Mutational analysis of a minibinder designed against thioredoxin

The target was thioredoxin, with the sequence: MSLIGEKPAAPASGKSDHIKDGSDATFMADVIEASKTQPVIVDFWATWCGPCRQLTPTIEKVVNAANGAVKLVKIDVDANPAFAGQLRVQSIPTVYAFVDGRPVDAFQGALPESQVKAFVEKLAKAGGGESPLDELIALGKESLEIGDVGGAAQAFAQALQTDPTNVKALGGMARAYVMGGDLEGAAEVVAMAPADAKDPDLDAARAALALAQEAPSETAAFEQRLAADPDDHEARFELAKALAGAGRLQAAADHLLTIIARDRAWNDEAARKQLLTVFEAAGPTSEVAKQGRRKLSSILFS

The starting minibinder had the sequence: MTLEELKEFNNEEEIKLAEKMIYLRKELFKFQVRQMKKKRKENPDDPKLSKSAIKKFIKKNEKELKKMEELVEKLKKK

The two are predicted to dock like this:
């Protein structure tokens, strides 16, 4: 029994070939560079953190059981505040997963062992590598919905690296190019798809390109004709084409619906045919298409 | 690391460290945006995850990162 001049061994020090105490000085080597060869989990903790006393041993147990599939770097934030600050760690425990020099997952607070196991197993099975194709496509579509054109293009480009002929990714990329005003890029991406490929985003991009190609370059004369004669269907039709080519799909639809309401058969139903292309360019679930189809039905069956 | 701290850097070792820190900040930003988009799908009515909130977060971070990158490029030319 050692009573004088020696401290008892500290419990729960979980060093192994896969577990290390990290620091601000070693973070780049231990986490960023090391994560390029295998996944690295970073546990930000402090001695005053009660939940950390439960979580850290749990993570150590799970990492040791993973047989070298992942590494663990533990960082005491009181002694090493720099990278905790850079990673915007605002509460502890905070755990990050790094792969290829970048964060790919994270959680905050102490988790039950089953959830820590799931976190580590997900990381180990993927090799910490690329997101599944369907997740990249979903990310791209959410990015389009919020108007993040750059984020959409990036997600779809990654999907296309995995599967260069994926119709959903090609369609999404083409939509991103259209939304960003790069019609040449959109045309190139559309050309990569099989001619018989069916996809709503691909169809919308094709429709948008067709509308842009057919748009008149100037509208002043048509506006003057329409002011002089509100029933000048040709002038109204040309104005609608200009609006559609400029991406103003609601305004184009309104003009085309006006032609149909006043003369359904005008020019071999050209206004109705054009209106369907406008709906396709807007997307079948868009408000332009939904409201436009309701208005068209009201006109036709009244 | 702040823009003010970066302005004080003046040697090759400090510039290399700044580049590594900017790299990490960019990767964190990309990760945070992906997480916000995922959480939005689960919580579409959360005002912190609205389309406008996410776009504002993106614009703010892209602007800050561009300033940092431009400053590092100027320091490398000295």
């Amino acid at each position: 029994m050692s009573l004088i001049g020696e401290k008892p061994a500290a419990p729960a020090s979980g060093k192994s070939d896969h577990i290390k105490d990290g620091s601000d000085a070693t973070f780049m080597a231990d986490v960023i560079e090391a994560s390029k060869t295998q996944p690295v989990i970073v546990d930000f903790w402090a001695t005053w953190c009660g939940p950390c006393r439960q979580l850290t041993p749990t993570i150590e147990k799970v990492v040791n059981a993973a047989n070298g599939a992942v590494k663990l770097v533990k960082i005491d934030v009181d002694a090493n505040p720099a990278f905790a600050g850079q990673l915007r760690v605002q509460s502890i425990p905070t755990v990050y997963a790094f792969v290829d020099g970048r964060p790919v997952d994270a959680f905050q607070g102490a988790l039950p062992e089953s959830q820590v196991k799931a976190f580590v197993e997900k990381l180990a099975k993927a090799g910490g590598g690329e997101s599944p194709l369907d997740e990249l496509i979903a990310l791209g579509k959410e990015s389009l919905e919020i108007g993040d054109v750059g984020g959409a293009a990036q997600a779809f480009a990654q999907a296309l690296q995995t599967d260069p002929t994926n119709v959903k990714a090609l369609g999404g990329m083409a939509r991103a190019y259209v939304m960003g005003g790069d019609l040449e890029g959109a045309a190139e991406v559309v050309a990569m798809a099989p001619a018989d490929a069916k996809d709503p985003d691909l169809d919308a991009a094709r429709a948008a390109l067709a509308l842009a190609q057919e748009a008149p370059s100037e509208t002043a004369a048509f506006e003057q004709r329409l002011a002089a004669d509100p029933d000048d269907h040709e002038a109204r039709f040309e104005l609608a084409k200009a609006l559609a080519g400029a991406g103003r799909l609601q305004a184009a639809a309104d003009h085309l619906l006006t032609i149909i309401a006043r003369d359904r058969a005008w020019n071999d139903e050209a206004a109705r045919k054009q209106l369907l292309t406008v709906f396709e360019a807007a997307g079948p679930t868009s408000e332009v298409a939904k409201q436009g189809r309701r208005k068209l039905s009201s006109i036709l069956f009244s | 690391m702040t823009l003010e701290e970066l302005k004080e850097f003046n040697n090759e070792e400090e510039i290399k460290l700044a580049e590594k820190m900017i790299y990490l900040r960019k990767e964190l930003f990309k990760f945070q945006v992906r997480q916000m988009k995922k959480k939005r799908k689960e919580n579409p009515d959360d005002p912190k995850l609205s389309k406008s909130a996410i776009k504002k977060f993106i614009k703010k971070n892209e602007k800050e990162l561009k300033k940092m990158e431009e400053l590092v490029e100027k320091l490398k030319k000295k």

All structures and binding effects described here were computed rather than measured, and experiments might show otherwise.

1. The first variant changed the binder's Tyr23 to Trp, Glu27 to Phe and Ile58 to Glu. In the parent (the best design so far), Tyr23 hydrogen-bonded to the backbone of target Gly101, Glu27 lay against target Arg102, and Ile58 against target Asp148. The modeled complex suggested that these mutations greatly loosened binding, and they were discarded. No reliable binding mode emerged. Losing the tyrosine hydroxyl or placing an acid beside Asp148 could have contributed, but the effects were not separable.

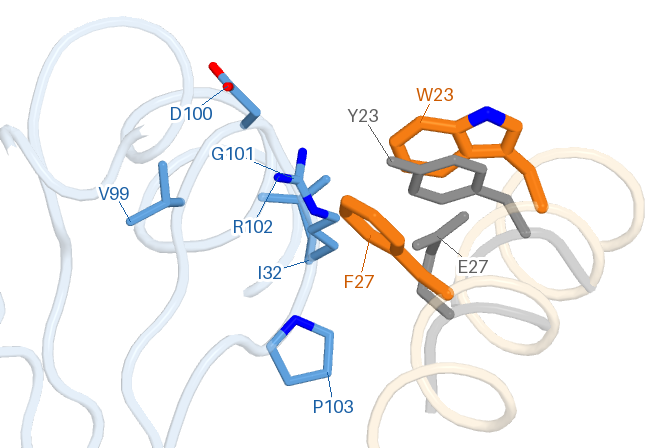
Tyr23 to Trp and Glu27 to Phe near target Gly101 and Arg102, with old side chains gray, new ones orange and target residues blue. Dashes in these pictures mark polar contacts in a single prediction; some don't hold up in repeat predictions, and the text doesn't count them.

2. Lys37, in the binder's second helix, was mutated to Glu. The lysine had touched target Leu139, Glu142 and Ile146, hydrogen-bonded to Ser143 and formed a salt bridge with Asp148. This variant was predicted to be a worse binder than the parent and was dropped. Glu37 made no lasting contact, and the salt bridge from binder Arg40 to target Glu142 also disappeared. The acidic patch probably repelled the new carboxylate.

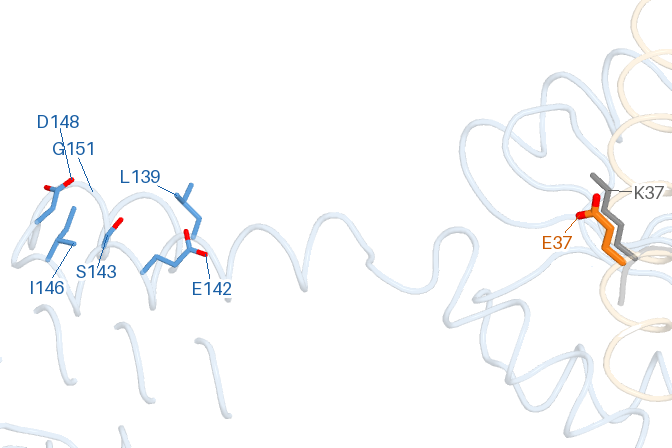
Lys37 to Glu beside target Leu139, Glu142, Ser143, Ile146 and Asp148.

3. Three consecutive binder residues were changed: Tyr23 to Gln, Leu24 to Trp and Arg25 to His. Tyr23 had bonded to target Gly101, Leu24 had nestled against Phe83, Leu87 and Phe98, and Arg25 had hydrogen-bonded to Gln86. In the presence of these mutations, predicted binding appeared sharply diminished, so the parent was retained. The variant could not be placed reliably on the target. Tryptophan may have been too large for the hydrophobic site, although either other mutation could have been responsible.

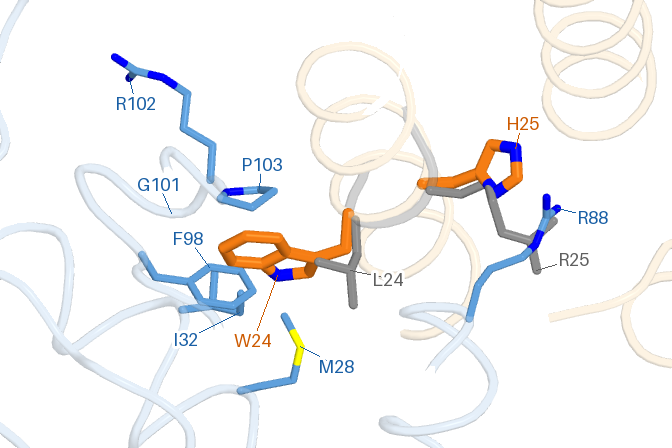
Leu24 to Trp and Arg25 to His, with target residues including Ile32, Arg88 and Phe98.

4. Lys51, in the binder's third helix, was mutated to Asp. It had rested on target Glu145 and Ile146 and hydrogen-bonded to the Glu145 backbone. With the binder carrying Asp51, affinity was expected to fall steeply, and the mutation was rejected. The modeling found no dependable arrangement of the two proteins. Repulsion from Glu145 and the neighboring target acids was a plausible cause.

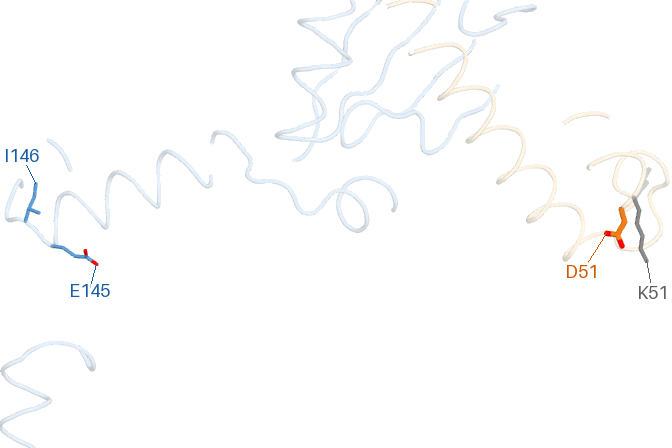
Lys51 to Asp next to target Glu145 and Ile146.

5. The next variant combined Leu28 to Asp, Arg34 to Val and Lys51 to Arg. Leu28 had contacted target Leu87, Arg88 and Tyr96; Arg34 had touched Leu139 and bonded to the Pro103 backbone; and Lys51 had met Glu145 and Ile146. Introduced together, the mutations gave a computed affinity that was roughly conserved, and the parent stayed. The binder shifted, with Asp28 forming a salt bridge to target Arg88 and a hydrogen bond to Tyr96. Val34 touched target Glu135, while Arg51 made no stable contact. Gains at position 28 may have offset losses elsewhere.

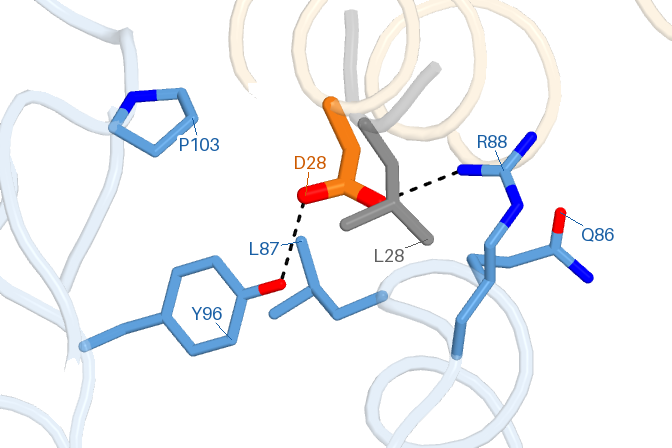
Leu28 to Asp among target Leu87, Arg88 and Tyr96.

6. Lys30, in the binder's second helix, only grazed target Gln154 and was mutated to Phe. The modeled complex suggested that this left binding essentially unchanged, and it was not adopted. The ring settled against Gln154, but a peripheral contact with a polar side chain presumably offered little hydrophobic benefit.

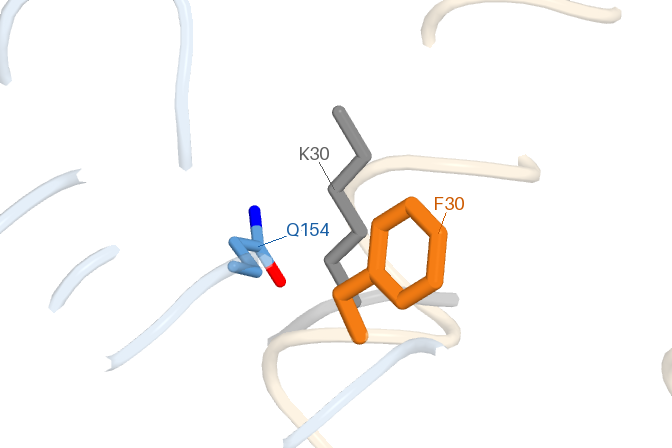
Lys30 to Phe beside target Gln154.

7. The binder received Arg34 to His, Ile58 to Val and Glu64 to Arg. Arg34 had engaged target Pro103 and Leu139, Ile58 had leaned on Asp148, and Glu64 had brushed Arg88. The variant was predicted to be a far worse binder than the parent and was set aside. It yielded no trustworthy complex. Arg64 might have been repelled by target Arg88, but none of these mutations was tested alone.

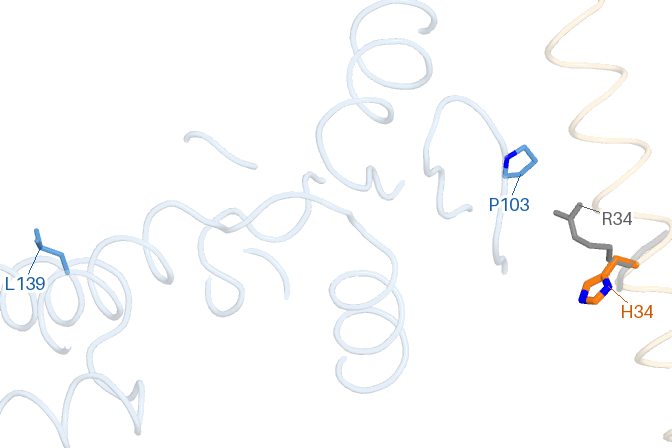
Arg34 to His near target Pro103 and Leu139.

8. Arg40, in the binder's second helix, was mutated to Leu. It had formed a salt bridge with target Glu142 and lain against Ile146. In the presence of Leu40, modeled binding appeared diminished, and arginine was kept. The leucine did not hold contact with the target, probably because it lacked both the reach and the positive charge needed to engage Glu142.

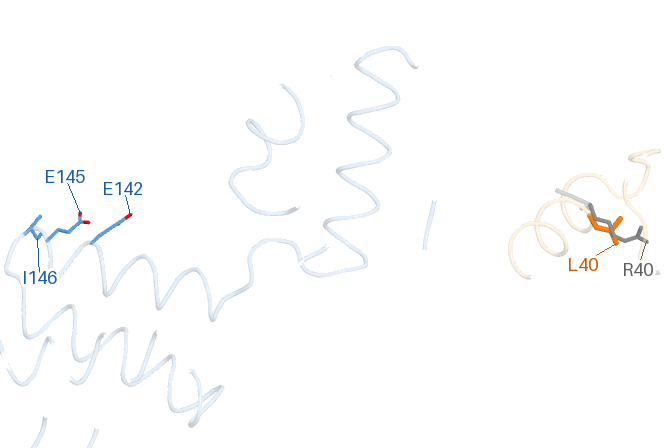
Arg40 to Leu facing target Glu142, Glu145 and Ile146.

9. The binder's Leu24, which sat against target Phe83, Leu87 and Phe98, was mutated to Val. With valine here, affinity was expected to rise, and this variant became the parent. Val24 kept Phe83 and Leu87 but exchanged Phe98 for Gln86. Nearby, binder Leu17 reached target Phe83, Tyr23 reached Ile32, and Arg25 bonded to the Gln86 backbone. The smaller hydrophobic side chain may have let the helix seat more closely, outweighing some packing lost by binder Lys37 and Lys51.

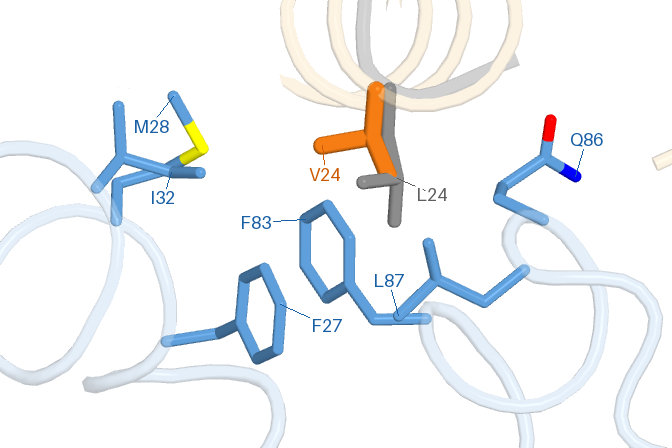
Leu24 to Val among target Ile32, Phe83, Gln86 and Leu87.

10. Arg25 was mutated to His, this time alone. The arginine had lain along target Gln86 and bonded to its backbone, despite being close to the like-charged Arg88. Introduced into the binder, His25 gave a predicted affinity that was severely compromised, and it was discarded. Histidine still hydrogen-bonded to Gln86, but the binder moved on the target. The long arginine side chain may have steadied the helix, although the contacts did not fully explain so large a loss.

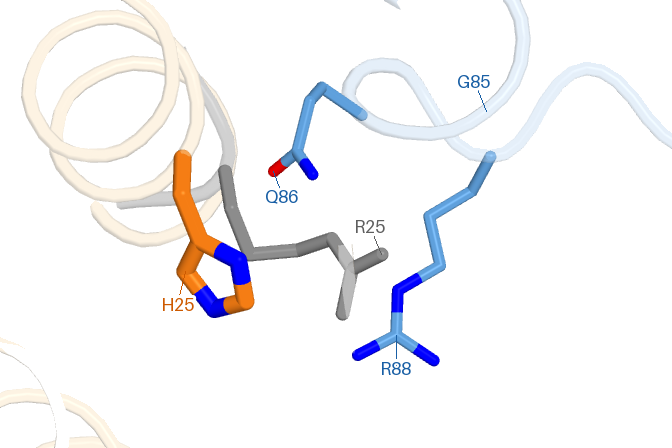
Arg25 to His near target Gln86 and Arg88.

11. The binder's Leu28, in contact with target Leu87, Arg88 and Tyr96, was mutated to Asn. The modeled complex suggested that this tightened binding, and the mutation was carried forward. Asn28 still touched Leu87 and Tyr96, and now hydrogen-bonded to both the Leu87 backbone and Tyr96. Binder Val24 also gained target Phe27 and Ile32, though Arg25 lost its backbone bond and Glu64 its salt bridge to target Arg88. As Asp28 had hinted, this site seemed to offer polar partners that leucine could not use.

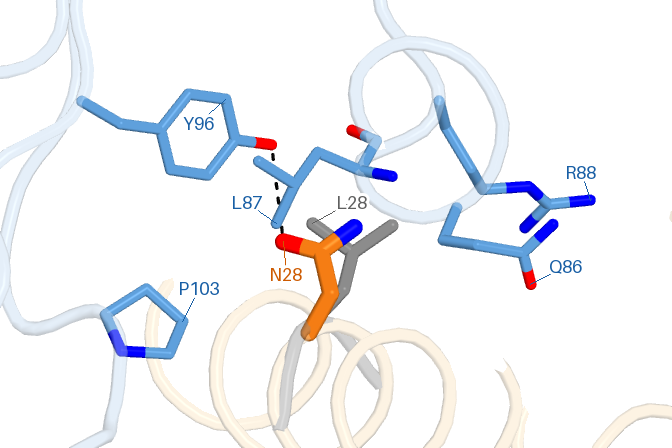
Leu28 to Asn beside target Leu87, Arg88 and Tyr96.

12. Phe31, in the binder's second helix, was mutated to Gln. Its ring had lain across the target's strands, touching Tyr96, Pro103, Val104, Asp105 and Ala106. The Gln31 variant was predicted to be a much worse binder than the parent and was rejected. No credible complex was obtained, probably because a flexible polar side chain could not replace the broad, flat surface of an aromatic anchor.

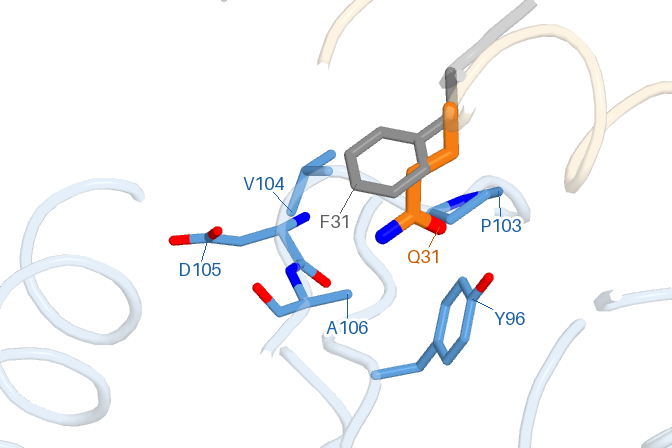
Phe31 to Gln over target Tyr96 and Pro103 through Ala106.

13. The binder's Arg34, which bonded to the backbone of target Pro103 and touched Leu139, was mutated to Met. In the presence of Met34, computed binding appeared largely unaffected, and the parent was unchanged. Methionine preserved the Leu139 contact without the hydrogen bond, and binder Lys38 no longer lay near the like-charged target Lys122. The backbone bond therefore seemed dispensable, or its loss was compensated.

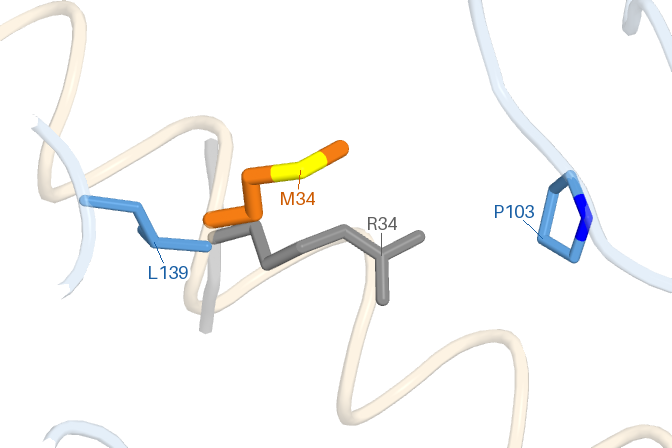
Arg34 to Met between target Pro103 and Leu139.

14. The binder's Glu27, which rested against target Arg102, was mutated to Tyr. With tyrosine at this position, affinity was expected to fall, so glutamate was retained. Tyr27 also lay against Arg102, and the contacts alone did not account for the difference. Removing a negative charge beside the arginine was a likely explanation.

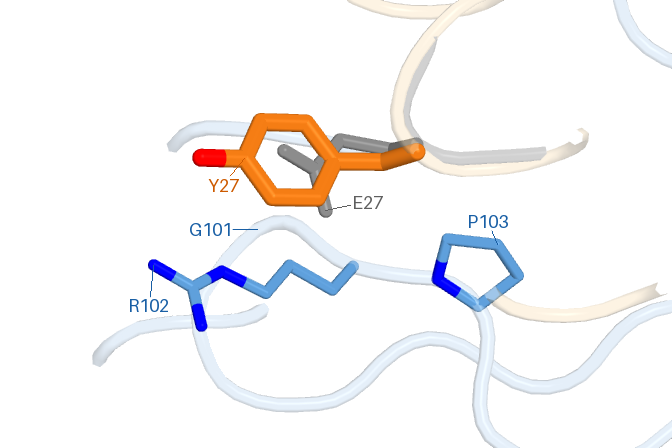
Glu27 to Tyr next to target Gly101, Arg102 and Pro103.

15. This variant combined Met21 to Phe, Lys67 to Glu and Leu71 to Ile. Met21 had touched target Ala82, Phe83 and Gln86, whereas Lys67 and Leu71, in the binder's third helix, had no persistent target contact. Introduced together, the mutations gave a predicted affinity that was improved, and all were kept. Phe21 met the same residues as methionine, Glu67 and Ile71 remained off the interface, and binder Glu64 regained its salt bridge with target Arg88. Aromatic packing against Phe83 may have helped, but indirect effects of the other mutations could not be excluded.

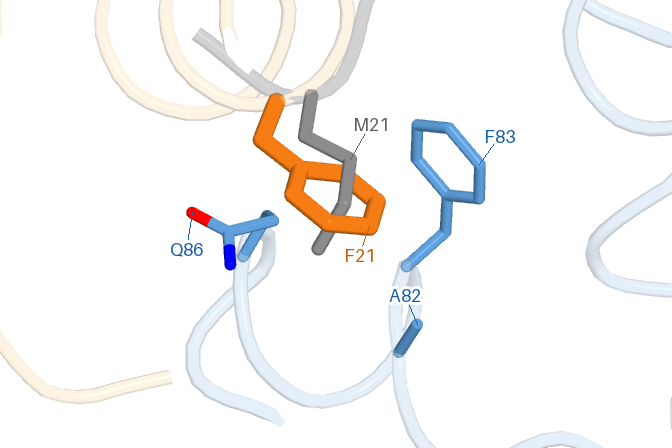
Met21 to Phe against target Ala82, Phe83 and Gln86.

This last variant was the best overall and was predicted to bind far better than the starting design. It carried Met21 to Phe, Leu24 to Val, Leu28 to Asn, Lys67 to Glu and Leu71 to Ile.

Its sequence was: MTLEELKEFNNEEEIKLAEKFIYVRKENFKFQVRQMKKKRKENPDDPKLSKSAIKKFIKKNEKELKEMEEIVEKLKKK

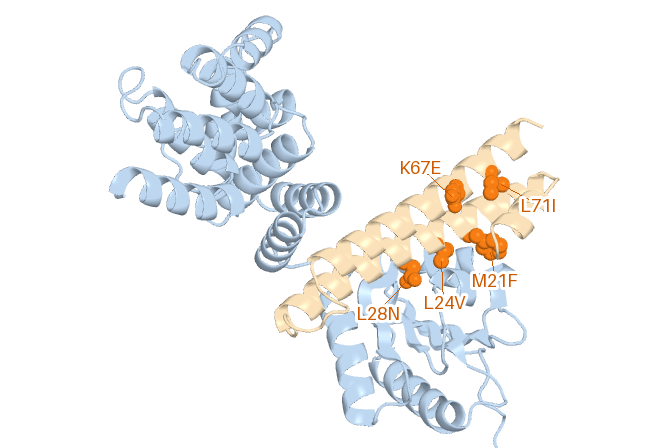
The final complex, with the target pale blue, the binder pale orange and the mutated side chains as orange spheres.

Taken together, the predictions favored a binder whose second helix carried most of the interface. They favored phenylalanine at position 31 over the target's strands, a small hydrophobic residue at 24 against target Phe83 and Leu87, and a short hydrogen-bonding amide at 28 for the Leu87 backbone and Tyr96. Phenylalanine at 21 was compatible with the best predicted binding, although its own contribution was never isolated. Arginine was preferred at 25, along target Gln86, and glutamate at 27, where it formed a salt bridge with target Arg102 in the final model.

Toward the target's acidic patch of Glu142, Glu145 and Asp148, the predictions favored long, positively charged side chains at binder positions 37, 40 and 51. Positions 30 and 34 were more tolerant, accepting phenylalanine and methionine respectively without evident gain. The changes to avoid were acids at 37 or 51, leucine at 40, histidine at 25, tyrosine at 27 and the exchange of the aromatic ring at 31 for a polar side chain.